Reading a binder interface, one mutation at a time

The target is a DUF5675 domain-containing protein from Bacteroidales; the "DUF" in its name marks a domain of unknown function. The binder is a minibinder, a small helical protein of 83 residues. Both chains are numbered in sequence from their first residue.

Target sequence: MELTLNRIVKDKAYTLGKLLVDGEEFCHTLEPRWRSPEARKVPGRTAIPAGRYPVVITLSPKFKQWLPLLLHVPNFEGIRIHAGNTVKDTKGCILVGENTEKGVLSDSRLWVDRLKQRIVDAKERGEGVWITVDN

Starting binder sequence: QKLNLAKIFQRLWQILKNGVSAKILRKAYRYLRKSGMSKRVAKKIVKNLKELLKNAKERRKLFKGGKKRGAALFKDMYEEAQQ

The site on the target combines three kinds of surface. Strand residues V56, I57, T58, W66 and L69 offer mostly greasy side chains, with some exposed backbone. Loop residues L71, H72 and R80 lie at one side, and a helix contributes the charged pair K123 and E124. The starting binder meets this site mainly with its helix 5, where K68, R69, A72, L73, D76, M77 and E80 all make contact. L52 on helix 3 and E58 on helix 4 reach W66, and Q83, in the loop at the chain's end, reaches L71 and H72.

Every structure here, and every verdict on binding, is computed from models of the two proteins together; nothing has been measured. In each round, one mutation is made in the template, the best design so far, and the result is compared with that template. Try to guess each answer before reading on.

1. With respect to the target, does the M77→S variant of the binder bind more tightly than the template? No; predicted binding is essentially unchanged, and the template stays as it is. Position 77 is on helix 5 of the binder, where the methionine lies against the target's W66. The smaller, more polar serine comes only loosely near W66 and T58. Elsewhere, the binder's N48 now touches W66, and R69 makes added contact with V120 and E124 on the target's helix. Perhaps these gains make up for the lost methionine contact.

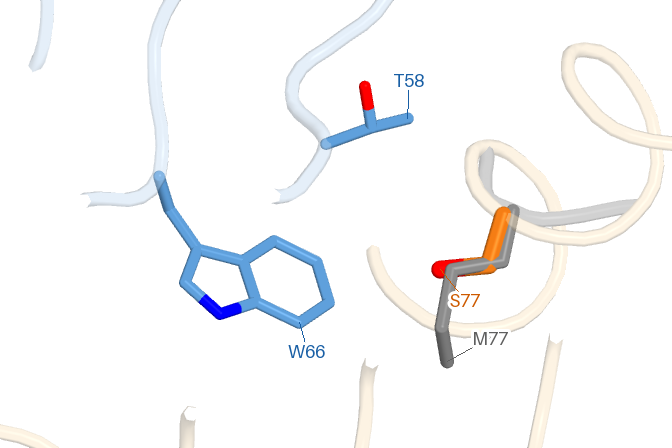
Close-up of M77→S, with the old side chain in gray, the new one in orange and target residues T58 and W66 in blue. The close-ups each come from a single predicted structure, whose polar contacts are dashed; the text follows the consensus of the predictions, so the two can differ.

2. Will D76→E let the binder engage the target more strongly? No, the model expects much weaker binding, so the template is kept. D76 sits on helix 5 and does several jobs: it touches V56 and K123 of the target, pairs its negative charge with K123, and hydrogen-bonds through its side chain to the backbone of I57. Glutamate carries the same charge and keeps all of these contacts, even adding one with I57. The one listed loss is between the binder's A72 and K123. That seems too little to explain so large a drop, though the longer side chain may simply fit less well here.

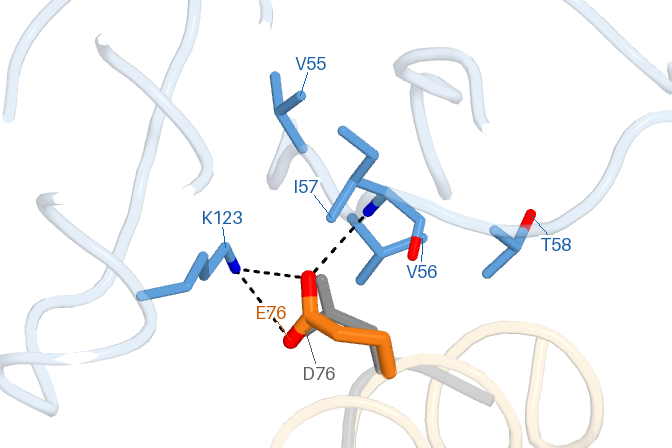
Close-up of D76→E, with target residues V55, V56, I57, T58 and K123.

3. Briefly: K68→E and binding? No real effect is predicted, and the template carries on unchanged. K68 is near the start of helix 5, resting against E124 of the target. The mutation swaps a positive side chain for a negative one beside a negative neighbor, which might look risky. In the model, E68 hardly meets E124 at all, and no other contact changes. The likely reading is that this contact adds little to binding in this template.

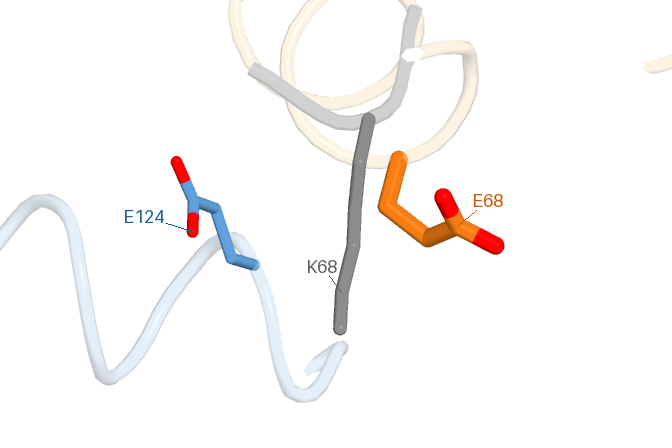
Close-up of K68→E, with target residue E124.

4. Would you say the E79→Q variant is a gain or a loss for binding? Seemingly neither; the prediction is a wash, and the template remains. E79, on helix 5, is only loosely near the target's V56 and L71. Glutamine is about the same size but has no charge, and it settles against V56. The binder's R69 also gains contact with V120 and E124. These additions bring no predicted benefit, which suggests that a few extra touches at the edge of a site need not count for much.

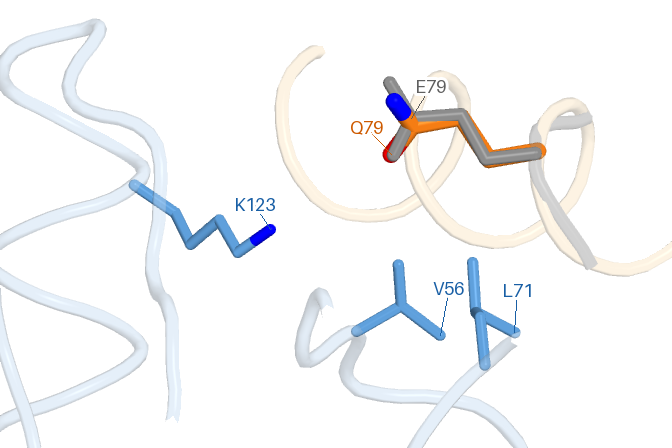
Close-up of E79→Q, with target residues V56, L71 and K123.

5. Does Q83→F weaken the interaction between the binder and the target? Yes, it is predicted to weaken it, and the template is retained. Q83 is the binder's final residue, in a loop beyond helix 5. Its side chain touches L71 and H72 and hydrogen-bonds to the backbone of H72. Phenylalanine still rests on H72 but loses both L71 and the hydrogen bond. Its side chain is purely hydrocarbon and cannot make such a bond, which probably accounts for at least part of the loss.

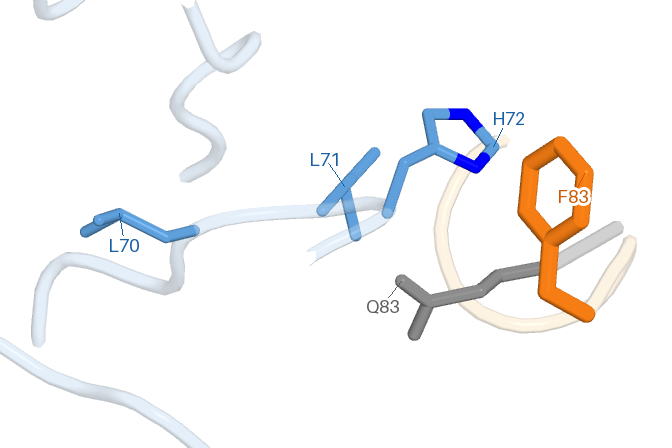
Close-up of Q83→F, with target residues L70, L71 and H72.

6. Does the binder hold the target more tightly than the template once K68→N is made? No, the predicted binding stays about where it was, and the template does not change. This is the helix 5 position beside the target's E124 again, now with a shorter, neutral side chain. As with glutamate, the asparagine makes only glancing contact with E124. Positive, negative and neutral side chains have now given much the same prediction here, so charge at 68 appears to matter little in this template.

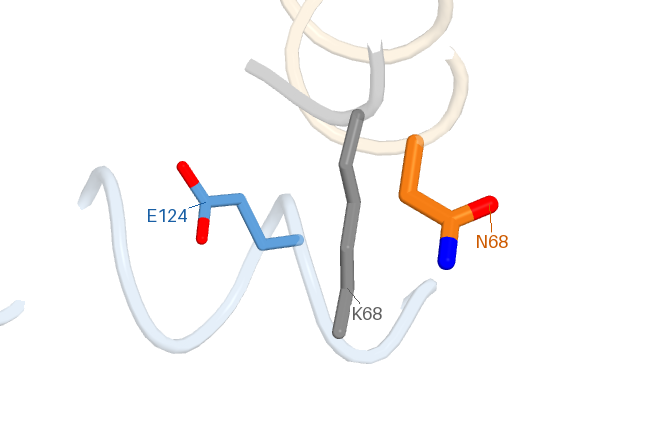
Close-up of K68→N, with target residue E124.

7. Will E58→R let the binder engage the target more strongly? No, about as strongly, according to the prediction, and the template is left alone. E58 is on helix 4 of the binder, where it lies against W66 of the target. Arginine is longer and reverses the charge. It gives up the W66 contact and instead hydrogen-bonds through its side chain to the backbone of K64. One interaction is exchanged for another, and the two may roughly balance.

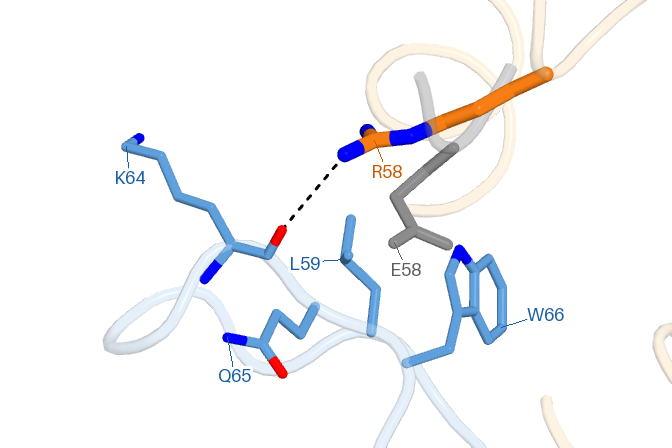
Close-up of E58→R, with target residues L59, K64, Q65 and W66.

8. Briefly: S35→A and binding? No effect to speak of is predicted, and the template holds. S35 is on helix 2 and has no steady contact with the target, either before or after the change to alanine. The only listed difference is that the binder's R69 now also rests against E124. A small change made away from the interface would be expected to leave binding much as it was.

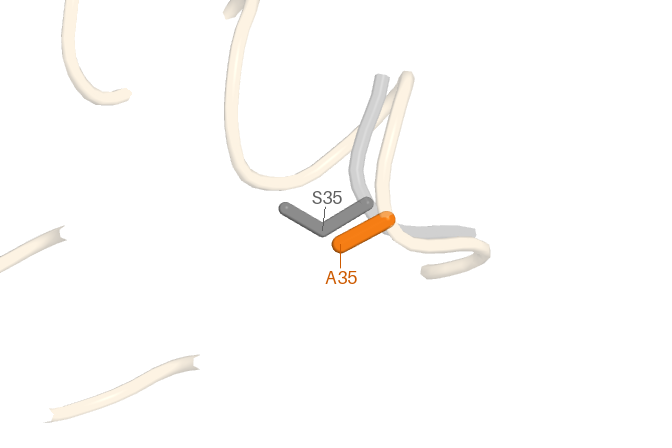
Close-up of S35→A, where no target residue is close enough to be drawn.

9. Is the D76→Y variant a gain or a loss for binding, in your view? Seemingly a heavy loss, by the model's estimate, so the template stays. This round returns to the helix 5 aspartate that pairs with K123 and hydrogen-bonds to the backbone of I57. With tyrosine in its place, the model no longer settles on a trustworthy placement of the binder, so there are no new contacts to interpret. Tyrosine is bulky and normally uncharged, so it cannot replace the charge pairing with K123, and that may be part of the trouble.

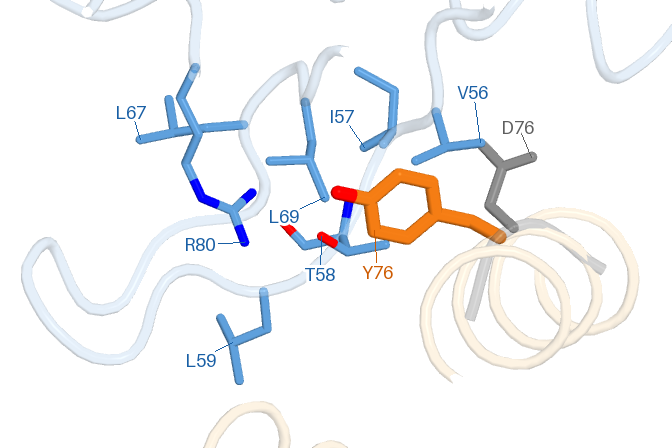
Close-up of D76→Y, laid onto the earlier design's pose, with target residues V56, I57, T58, L59, L67, L69 and R80.

10. Does N48→R weaken the interaction between the binder and the target? No, the interaction is predicted to tighten, and this variant becomes the new template. N48 is on helix 3 and is only marginally close to L59 of the target. The longer arginine reaches P61, in the loop after that strand. The binder's E58 also becomes busier: it touches L59, its backbone hydrogen-bonds to W66, and its side chain hydrogen-bonds to the backbone of W66. The added reach of arginine is a plausible source of the gain, though the changes around E58 may matter as much.

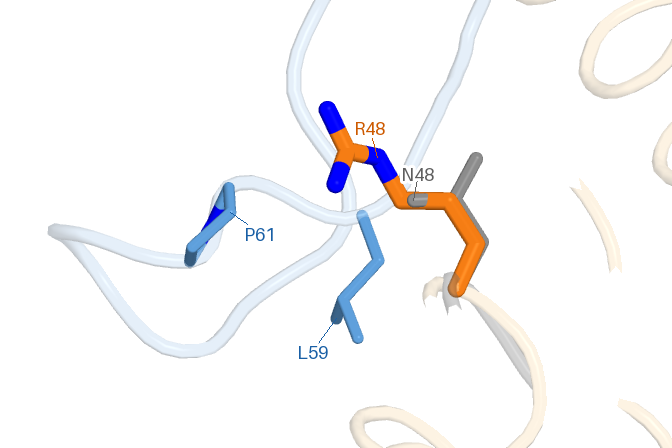
Close-up of N48→R, with target residues L59 and P61.

11. With R48 in place, does the E51→I variant bind the target more tightly than the template? Yes, tighter binding is predicted, and I51 joins R48 in the new template. E51 is one helical turn along from position 48 and lies only loosely near L59. Isoleucine makes firm contact with L59 and K64, and the binder's M77 now reaches T58 as well. There are costs: L52 loses W66, N55 loses a hydrogen bond to the backbone of K64, E58 loses L59, and R48 comes near the like-charged R80. Even so, a greasy side chain against L59 probably suits this spot better than a charged one.

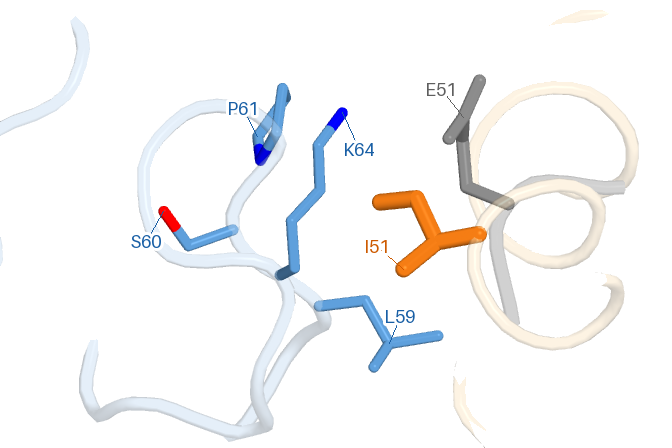
Close-up of E51→I, with target residues L59, S60, P61 and K64.

12. Will E80→V let the binder engage the target more strongly? No, less strongly, the model predicts, and the template with R48 and I51 is kept. E80 is near the end of helix 5. It touches T58 and L69, hydrogen-bonds to T58 and pairs its charge with R80 of the target. Valine makes only faint contact with this area. R48 gains L59 and E79 gains L71, while Q83 loses its hydrogen bond to the backbone of H72. Valine can neither pair with R80 nor hydrogen-bond through its side chain, which likely contributes to the loss.

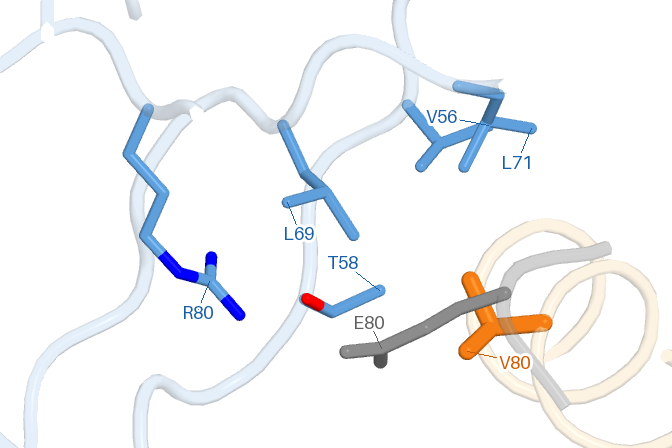
Close-up of E80→V, with target residues V56, T58, L69, L71 and R80.

13. Briefly: E58→Q and binding? It impairs binding badly, by prediction, so the template is unchanged. In this template, E58 touches Q65 and W66 and shares two hydrogen bonds with W66, one from its own backbone and one from its side chain to the target's backbone. Glutamine keeps all of that and adds L59, while I51 gains P61. The losses are elsewhere: K68 leaves E124, R69 loses its charge pairing with D121, and M77 leaves T58. These may contribute, but the contacts at position 58 itself do not explain the size of the drop.

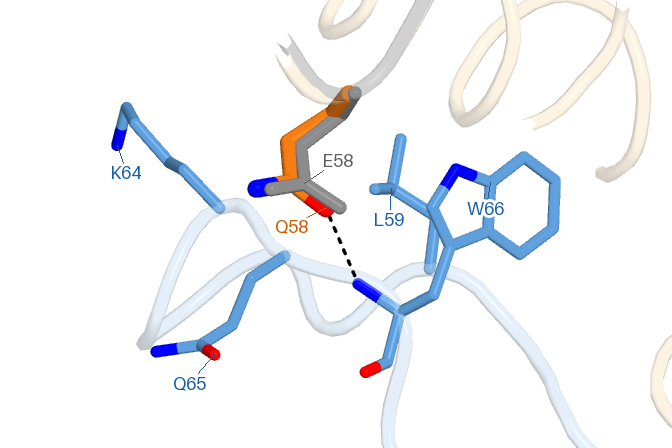
Close-up of E58→Q, with target residues L59, K64, Q65 and W66.

14. Made again in the current template, is M77→S a gain or a loss for binding? Seemingly a loss this time, on the model's reckoning, and the template stands. M77 now touches both T58 and W66, and serine comes only loosely near either. L52 also loses L59, and E58 loses both of its hydrogen bonds with W66, while R48 gains L59 and I51 gains P61. In the starting design the same swap made no real difference. The small, polar serine may cost more here because the methionine has more contact to lose.

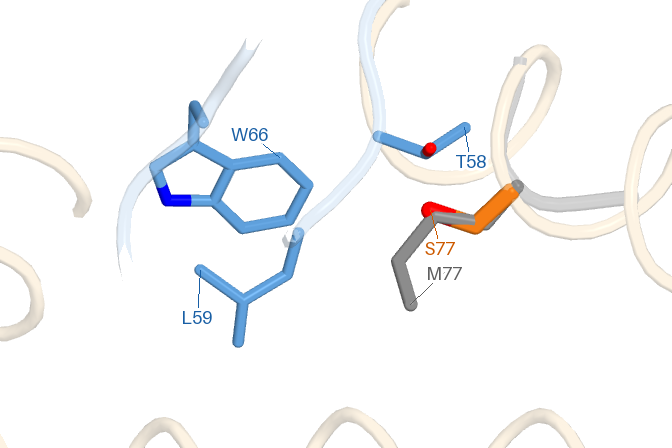
Close-up of M77→S in the later template, with target residues T58, L59 and W66.

15. Does L73→Q weaken the interaction between the binder and the target? Yes, it is predicted to weaken it severely, and the template is kept. L73 is in the middle of helix 5, set against I57 and W66 of the target. Glutamine holds on to W66 but loses I57, and M77 loses T58. A polar side chain is probably a poor substitute for a greasy one between these two hydrophobic neighbors.

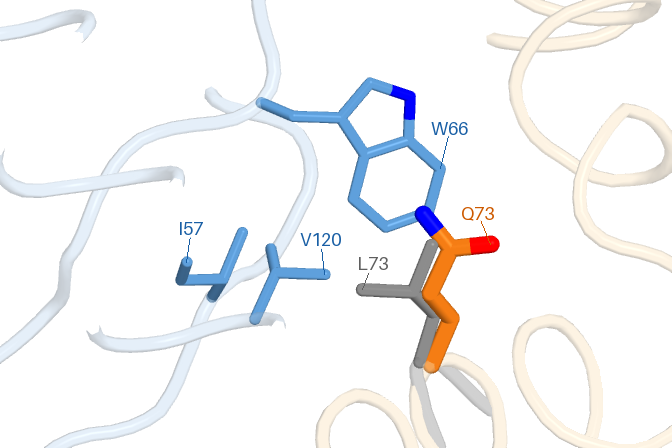
Close-up of L73→Q, with target residues I57, W66 and V120.

16. Isoleucine helps at position 51, so does the I51→F variant bind more tightly still? No; weaker binding is predicted, and the template keeps its isoleucine. On helix 3, I51 rests on L59 and K64. The larger, aromatic phenylalanine gives up both and lies on P61 instead. N55 regains a hydrogen bond to the backbone of K64, while K68 loses E124. Both side chains are greasy, so that quality alone does not seem to be enough; the size and shape of isoleucine may suit L59 better.

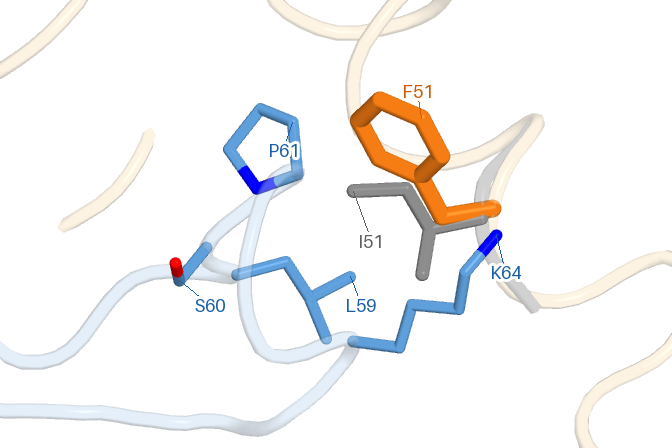
Close-up of I51→F, with target residues L59, S60, P61 and K64.

17. Will D76→V let the binder engage the target more strongly? No, far less strongly, the prediction says, and the template is unchanged. Valine removes the charge that pairs with K123 and the side chain that hydrogen-bonds to the backbone of I57. As with tyrosine, the model finds no placement it can trust, so the new contacts cannot be read. Losing the charge is a likely factor, but glutamate kept the charge and also fared very badly, so both the charge and the compact size of aspartate seem to matter.

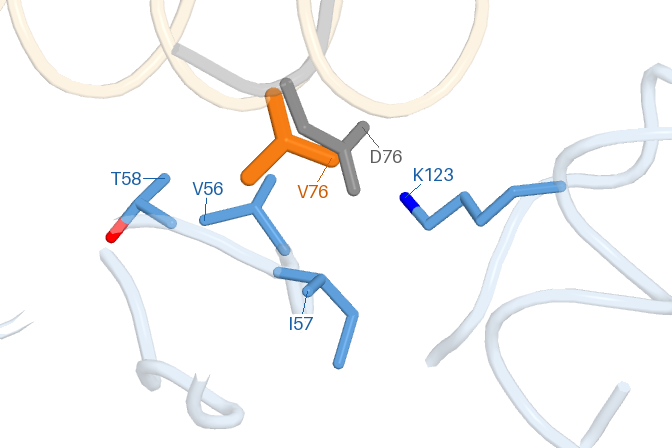
Close-up of D76→V, laid onto the earlier design's pose, with target residues V56, I57, T58 and K123.

The best design overall is therefore the template that carries two mutations, N48→R and E51→I. It is predicted to bind far better than the starting design, and the model is confident of its interface.

Final binder sequence: QKLNLAKIFQRLWQILKNGVSAKILRKAYRYLRKSGMSKRVAKKIVKRLKILLKNAKERRKLFKGGKKRGAALFKDMYEEAQQ

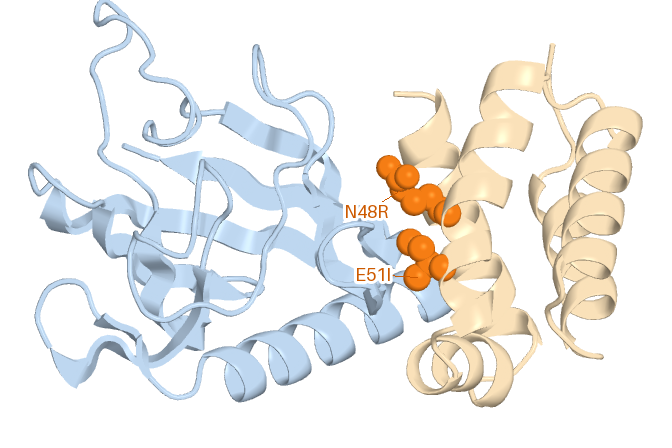
The whole final complex, with the target in pale blue, the binder in pale orange and the side chains that differ from the start as orange spheres.

What does this target want from a binder? The predictions favor a helix that lays alternating greasy and acidic side chains across the strands. At its center, position 76 calls for aspartate, close to K123 and the backbone of I57. Glutamate, tyrosine and valine are all predicted to be much worse, so this is the position to leave alone. Beside it, position 73 favors a greasy leucine against I57 and W66, and a polar glutamine there is best avoided. Position 80 favors an acidic side chain that can meet T58 and R80, although valine is the only alternative tried.

Helix 3 is where the predicted improvements arise. Position 48 favors a long arginine that can reach P61, and position 51 favors isoleucine on L59, ahead of both a charged glutamate and a bulkier phenylalanine. At the chain's end, position 83 favors a side chain that can hydrogen-bond to the backbone of H72, as glutamine does and phenylalanine cannot.

Some lessons depend on the surrounding design. Methionine at 77 can be swapped for serine at no predicted cost in the starting binder, but not once R48 and I51 are present. Position 58 tolerates arginine in the starting binder, yet glutamine is much worse in the later one. Because the side chain and the background both differ, the reason stays open, and keeping glutamate is the cautious choice. Positions 35, 68 and 79 look forgiving, but they were tested only in the starting binder, and the case of M77 shows that such tolerance may not last as an interface improves.